# Sequential mutations in a 75-residue minibinder against a DUF4406 domain-containing protein

The target was a DUF4406 domain-containing protein; the sequence used may be one domain of it.

Target sequence: MRLFVIGPVTGIEDNNRPAFEAAARELHEALGCAVEIPHDTVPPDATWDAAMRLSIRAMMACDAVAMLDGWQGSRGASLEYNLAWDVGLGAKPVGWWLMQPRQVTPPPPCT

Starting binder sequence: MAKSKEEQASEIIEMFAKFGPDLIDEKKMKKIVKKAKGKSRKERDKIWDEWIKNKDKSKKNYLRDFKEEIDKVFD

Structure prediction before any mutation:
Amino acid sequence: MRLFVIGPVTGIEDNNRPAFEAAARELHEALGCAVEIPHDTVPPDATWDAAMRLSIRAMMACDAVAMLDGWQGSRGASLEYNLAWDVGLGAKPVGWWLMQPRQVTPPPPCT
Amino acid sequence: MAKSKEEQASEIIEMFAKFGPDLIDEKKMKKIVKKAKGKSRKERDKIWDEWIKNKDKSKKNYLRDFKEEIDKVFD
Repeated sequence: MRLFVIGPVTGIEDNNRPAFEAAARELHEALGCAVEIPHDTVPPDATWDAAMRLSIRAMMACDAVAMLDGWQGSRGASLEYNLAWDVGLGAKPVGWWLMQPRQVTPPPPCT
Repeated sequence: MAKSKEEQASEIIEMFAKFGPDLIDEKKMKKIVKKAKGKSRKERDKIWDEWIKNKDKSKKNYLRDFKEEIDKVFD
């Protein structure tokens, strides 16, 4: 299983990478699954349009979505959440994922 | 020891309110869940539909996710 993390990026120091990385580590430790963040695919100087296209591509390659604190205040994260909902990609808050049983299946090879 | 339905619902309310404080507050979520408790699935659906009918898309989807988790407790 591969999770994609969504949340606020624009206007935050370092594009909020530390918060995304912390959540990814916490999810990986709790669930044992691969966790992807947009920062590994999206260049930090990309336009909003280019960043959204790349982020959506990365999200669609994953099996589910986890939302960070503050996601509803971000236009980009809100768009991604609603898209995940519309295409049947499971999207739940990070806190929801941390309440789930540990995954027993090894993480798939991701890179 | 198995958690009661009330405890399970309370955890779900707290988690969804934490991650969506601008979408809904915890007090309002508790009020709606209390109104839905003990109702049939059809009656609960009416309560939820009325609650969300005037919300924007992101709020509707988040509240539907919340409803789905609550229905797992009450079904």

All structures and binding outcomes described here are computer predictions, and none has been tested by experiment.

## 1. Mutant G20A/K57R/D65N

This mutant carried G20A in the loop after helix 1, and K57R and D65N on helix 4. It was predicted to bind tighter than the starting design and became the best design so far. Binder G20 had only grazed target Q72, and A20 did the same. K57 had packed on target N82 and formed a salt bridge with D86; R57 kept the salt bridge but not the packing. D65 had hydrogen-bonded to target Y81, packed on W85 and paired with K92 in a salt bridge. N65 gave up that charge pair, but hydrogen-bonded to Y81, K92 and the backbone of A91, and packed on W85 and K92. The wider hydrogen bonding at position 65 may have contributed, though the three mutations were not separated.

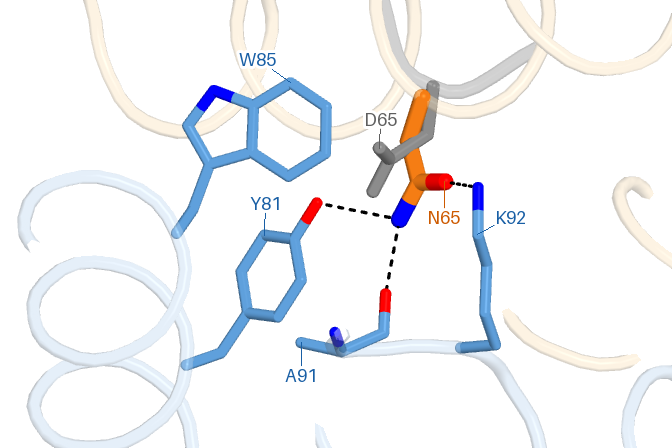
Close-up of D65N, with the old side chain in gray, the new one in orange and target residues Y81, W85, A91 and K92 in blue. The close-ups each come from a single predicted structure, whose polar contacts are dashed; some don't hold up in repeat predictions, and the text doesn't count them.

## 2. Mutant N61F/E69Q

Both mutations, N61F and E69Q, lay on helix 4. Placed together in the best design so far, they were predicted to be strongly unfavorable to binding, and were not kept. Binder N61 had hydrogen-bonded to target N82, packed on W85 and made a backbone hydrogen bond to Y81. E69 had formed a salt bridge with target K92, and both hydrogen-bonded to and packed on W96. The mutant's modelled pose was too uncertain for its new contacts to be read. A phenylalanine side chain cannot hydrogen-bond as asparagine does, and glutamine lacks the charge to pair with K92, so either change could have been costly.

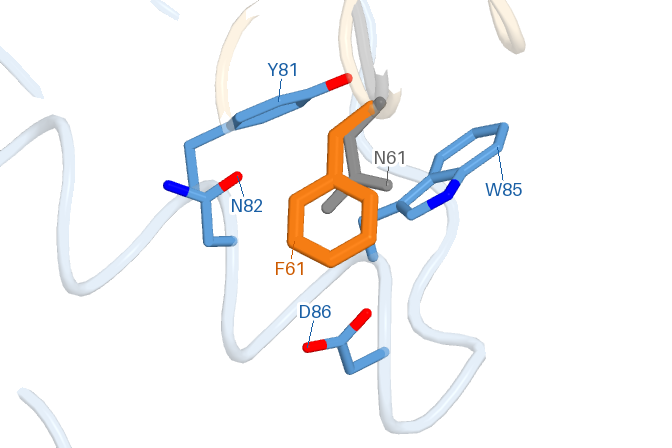
Close-up of N61F, laid onto the earlier design's pose, with target residues Y81, N82, W85 and D86.

## 3. Mutant F16Y/R57K

Here F16Y, on helix 1, was combined with R57K, on helix 4. This form of the binder was predicted to grip the target less tightly than the best design so far, and was set aside. F16 had packed on target P93, while R57 had held D86 in a salt bridge. The new contacts could not be read with confidence. Lysine keeps the positive charge of arginine, so loss of charge cannot be the reason; the polar hydroxyl that tyrosine adds beside P93 is one possible cause, but the pair was not separated.

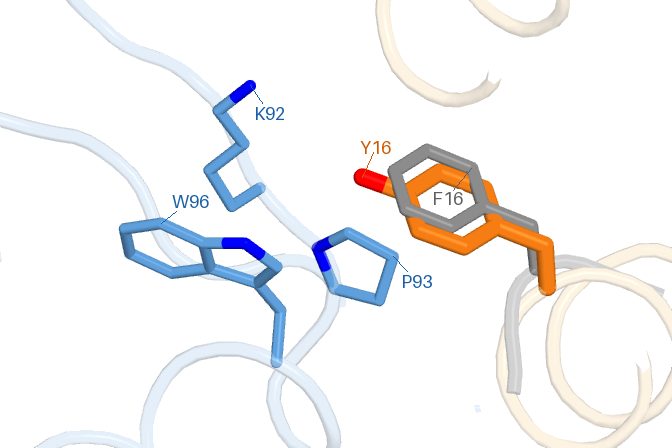
Close-up of F16Y, with target residues K92, P93 and W96.

## 4. Mutant D22E/E68L/E69Y

D22E fell in the loop after helix 1, and E68L and E69Y on helix 4. For this binder, the combination was predicted to hinder binding severely, and the best design so far was retained. D22 had scarcely met target Q72. E68 and E69 had both formed salt bridges with target K92, and E69 had also hydrogen-bonded to and packed on W96. No reliable pose was available for the mutant. Replacing two acids with uncharged residues would remove the partners of K92, a plausible reason for the loss.

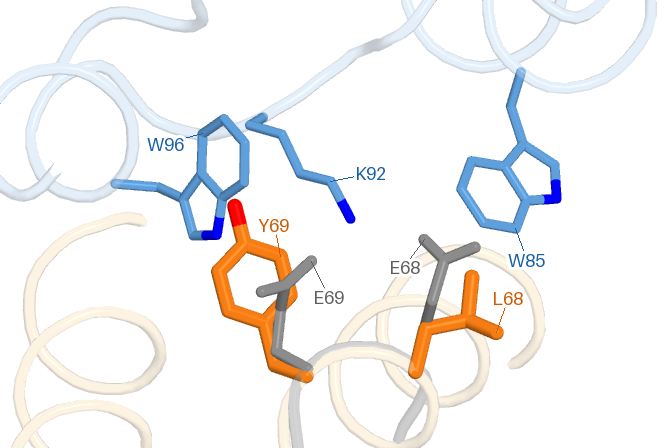
Close-up of E69Y and E68L, laid onto the earlier design's pose, with target residues W85, K92 and W96.

## 5. Mutant F19N

F19N was a single mutation at the end of helix 1. Relative to the best design so far, predicted binding improved by a large margin, and the mutation was carried forward. F19 had packed on target L68, D69, P93, V94 and G95, with a backbone hydrogen bond to W71. N19 kept only the packing on P93, but hydrogen-bonded to D69, W71 and the backbone of M67, and made a backbone-to-backbone hydrogen bond with G70. Nearby, binder K18 gained a salt bridge with D69 and packed on it, and A20 came to pack on W71; N65 lost its packing on K92. The small polar side chain thus appears to suit this stretch of the target better than a large greasy one.

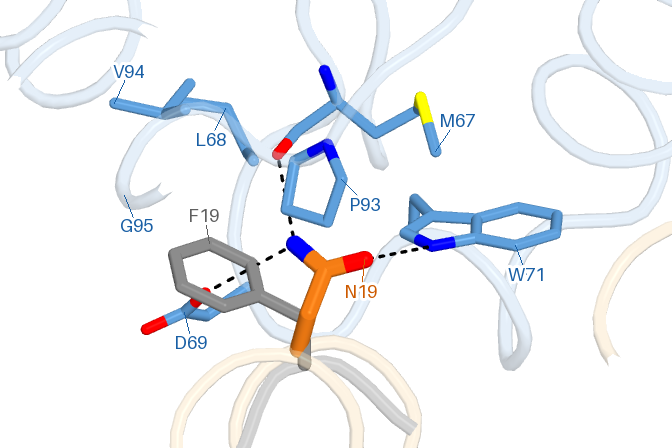
Close-up of F19N, with target residues M67, L68, D69, W71, P93, V94 and G95.

## 6. Mutant D22E

D22E was now tried alone, in the loop after helix 1. The call was no real difference in predicted binding, and D22 was kept. Both the aspartate and the glutamate packed on target Q72. The two share a negative charge and differ by little in length, which probably explains the tolerance.

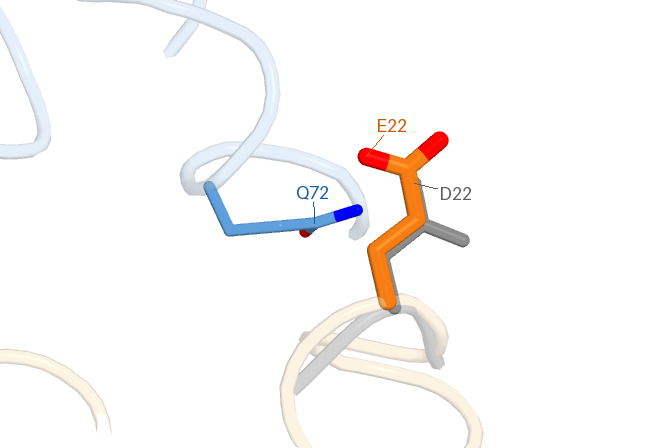
Close-up of D22E, with target residue Q72.

## 7. Mutant M15F/S58Y

M15F lay on helix 1 and S58Y on helix 4. The double mutant was predicted to bind far more weakly than the best design so far, and was dropped. M15 had packed on target P93, G95, W96 and M99, and S58 had hydrogen-bonded to N82. The mutant's contacts could not be resolved. Both replacements are rigid aromatic rings, and tyrosine is much larger than serine, so poor fit is a reasonable suspicion at either site.

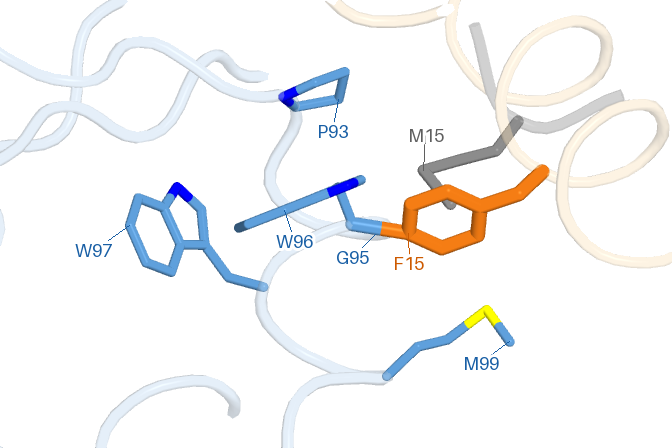
Close-up of M15F, with target residues P93, G95, W96, W97 and M99.

## 8. Mutant A20T

It seems that A20T, in the loop after helix 1, was highly unfavorable when placed in the best design so far, at least by prediction; A20 stayed. T20 still packed on target W71 and Q72, just as A20 had. The differences lay beside it: binder K18 no longer packed on D69, and L23 no longer packed on W71. Threonine is larger and more polar than alanine and may have disturbed these neighbors, but the contacts lost look modest for so large a drop.

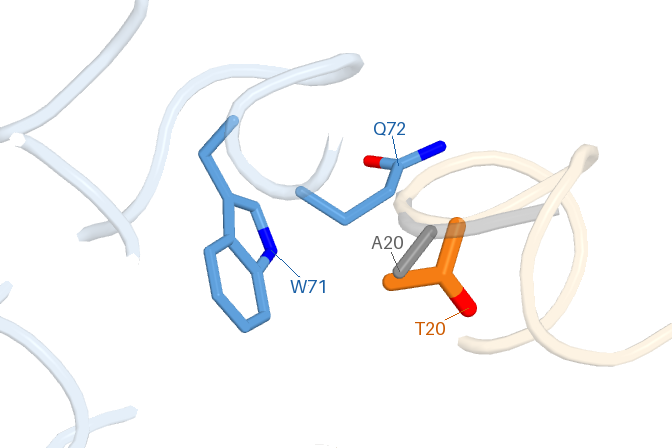
Close-up of A20T, with target residues W71 and Q72.

## 9. Mutant M15Y/F16S/K18R

All three mutations, M15Y, F16S and K18R, sat on helix 1. This form was predicted to grip the target much less tightly, and the best design so far stood. M15 had packed on target P93, G95, W96 and M99, F16 on P93 alone, and K18 had both packed on D69 and formed a salt bridge with it. The new pose was not dependable. K18R preserves the positive charge, whereas F16S swaps a large greasy side chain for a small polar one, a likely loss of packing. M15Y may have mattered as well.

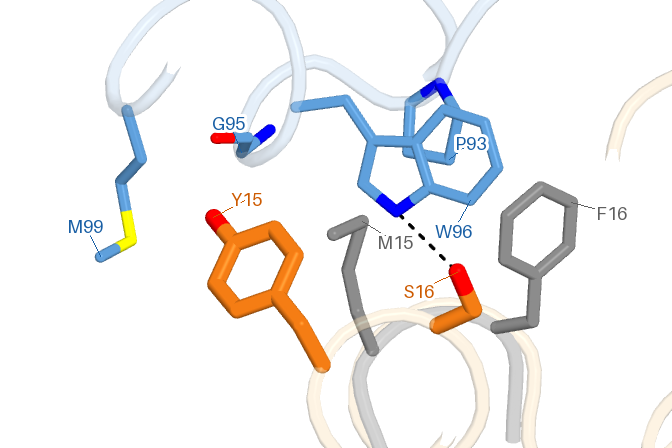
Close-up of M15Y and F16S, with target residues P93, G95, W96 and M99.

## 10. Mutant F16L/A20P/K72R

F16L was on helix 1, A20P in the loop that follows it and K72R on helix 4. For this binder, the three together were predicted to hinder binding greatly, and none was kept. F16 had packed on target P93, and A20 on W71 and Q72; K72 had sat near K92, which carries the same charge. The mutant's contacts were not resolved. K72R leaves the charge unchanged, and leucine is still greasy, though smaller than phenylalanine. Proline stiffens the backbone, which may have upset the loop, but no single mutation can be blamed.

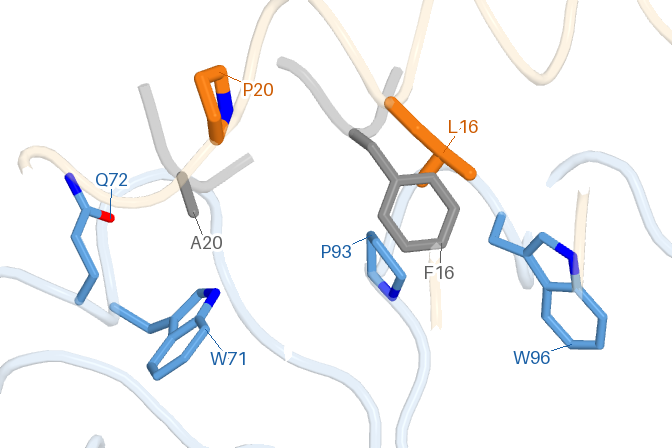
Close-up of F16L and A20P, laid onto the earlier design's pose, with target residues W71, Q72, P93 and W96.

## 11. Mutant S10A/K35Q/N65D

S10A on helix 1 and K35Q on helix 2 accompanied N65D on helix 4. Relative to the best design so far, predicted binding deteriorated, and N65 was retained. Positions 10 and 35 had no steady target contact before or after. D65 kept the hydrogen bond to target Y81 and the packing on W85, added a hydrogen bond to W85 and regained a salt bridge with K92, but lost the hydrogen bond to the backbone of A91. Other helix 4 contacts with Y81 and W85 were gained on balance, so the contacts do not really explain the decline.

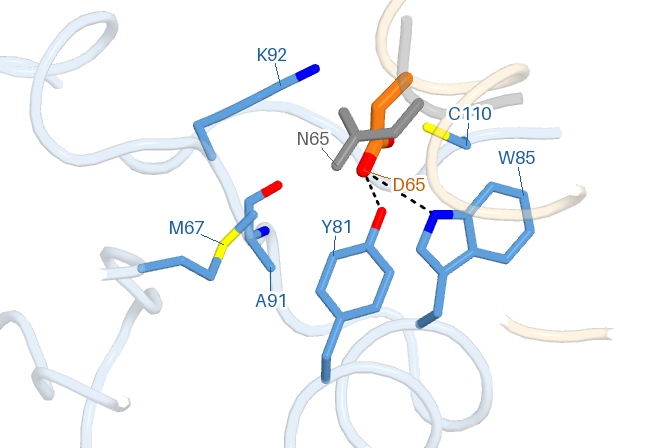
Close-up of N65D, with target residues M67, Y81, W85, A91, K92 and C110.

## 12. Mutant N61W

N61W was a single mutation on helix 4. The call was worse predicted binding, and N61 remained. N61 had hydrogen-bonded to target N82, packed on W85 and made a backbone hydrogen bond to Y81. W61 packed on Y81 and W85 but made neither hydrogen bond. Binder N65 also lost its hydrogen bonds to Y81 and the A91 backbone. The bulk of tryptophan probably came at the expense of this polar network.

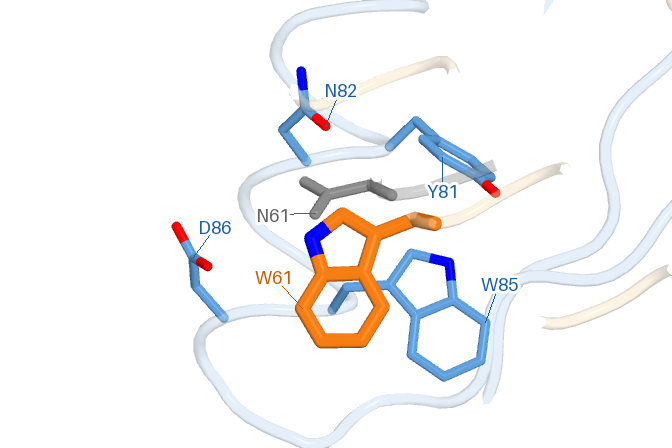
Close-up of N61W, with target residues Y81, N82, W85 and D86.

## 13. Mutant Y62R/E68K/E69R

Y62R, E68K and E69R all fell on helix 4. The triple mutant was predicted to bind far more weakly than the best design so far, and was rejected. Y62 had packed on target W71 and Y81; E68 and E69 had formed salt bridges with K92, and E69 had also engaged W96. The new contacts were unclear. Turning two acids into bases near a target lysine would be expected to replace attraction with repulsion, while the loss of the tyrosine ring may have added to the damage.

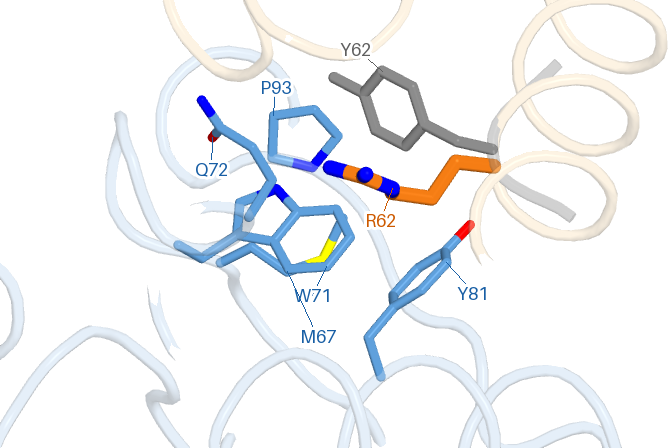
Close-up of Y62R, laid onto the earlier design's pose, with target residues M67, W71, Q72, Y81 and P93.

## 14. Mutant Y62N

Y62N tested this helix 4 position by itself. The mutation seems highly unfavorable in the best design so far, again by prediction, and Y62 was kept. The tyrosine had packed on target W71 and Y81. No trustworthy pose showed what N62 did instead, but asparagine is smaller and has no aromatic ring to pack on these two aromatic residues.

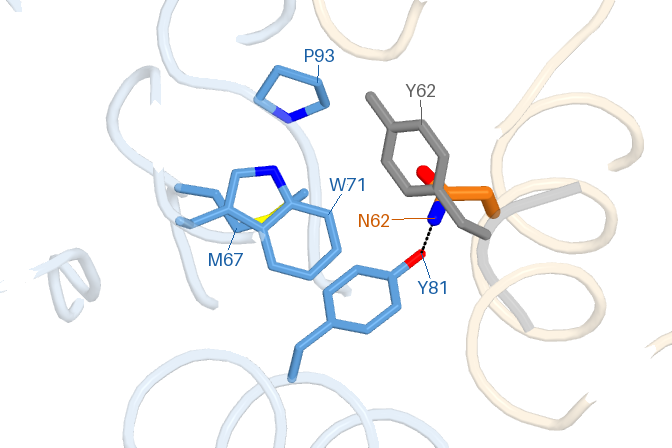
Close-up of Y62N, with target residues M67, W71, Y81 and P93.

## 15. Mutant E69R

E69R was likewise made alone, on helix 4. This form was predicted to grip the target far less tightly, so E69 stayed. E69 had formed a salt bridge with target K92, and hydrogen-bonded to and packed on W96. R69 packed on W96 and M99 but lost the other two interactions. Binder N61 also lost its hydrogen bonds to Y81 and N82. A positive charge close to K92 is the likeliest cause.

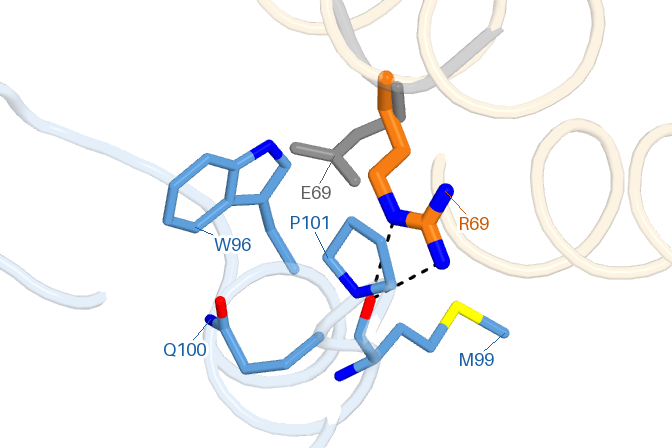
Close-up of E69R, with the old binder laid onto the new pose and target residues W96, M99, Q100 and P101.

## 16. Mutant W48I/W51L

W48I and W51L were both on helix 3. For this binder, the pair was predicted to help binding, and it was carried forward. Neither position touched the target before or after, and the only listed change was that binder K18 stopped packing on D69. The interface contacts therefore do not explain the gain, and the two mutations were not separated.

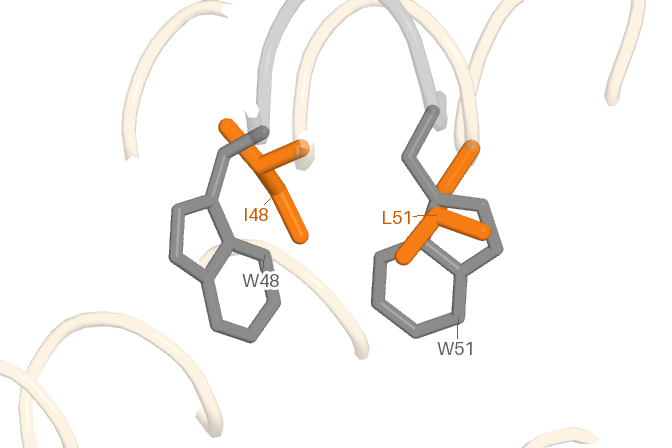
Close-up of W48I and W51L, with no target residue close enough to be drawn.

## Final design

The W48I/W51L mutant was the best design overall, and was predicted to bind far better than the starting design. It combined G20A, K57R, D65N, F19N, W48I and W51L.

Final binder sequence: MAKSKEEQASEIIEMFAKNAPDLIDEKKMKKIVKKAKGKSRKERDKIIDELIKNKDRSKKNYLRNFKEEIDKVFD

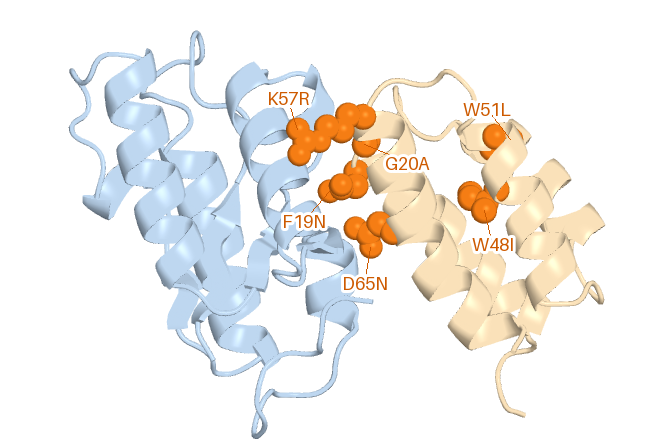
The whole final complex, with the target in pale blue, the binder in pale orange and the side chains that differ from the start as orange spheres.

## What this target wants from a binder

The predictions favor a binder that meets the target with helix 1, the loop after it and helix 4. The clearest lessons come from single mutations. Position 19 favors a small polar asparagine, which hydrogen-bonds around target M67 to W71, over phenylalanine. Position 20 favors alanine beside W71 and Q72; threonine was predicted to be much worse. Position 62 needs its tyrosine against W71 and Y81, and asparagine was a poor substitute. Position 69 needs an acid facing K92 and W96, and arginine should be avoided. Position 61 favors asparagine over bulky tryptophan, while position 22 accepts either acid.

Other lessons are less certain, because mutations came together. Methionine at 15 and phenylalanine at 16, against P93 and its neighbors, were never replaced without a predicted loss. An acid at 68 also seems wise near K92, and serine at 58 is best left to hydrogen-bond with N82. Asparagine at 65 was favored over aspartate in both comparisons, each time with other mutations present. A positive charge at 57 suits D86, but the choice between arginine and lysine remains open. Finally, the helix 3 result suggests that positions away from the interface can matter too, for reasons the contacts do not show.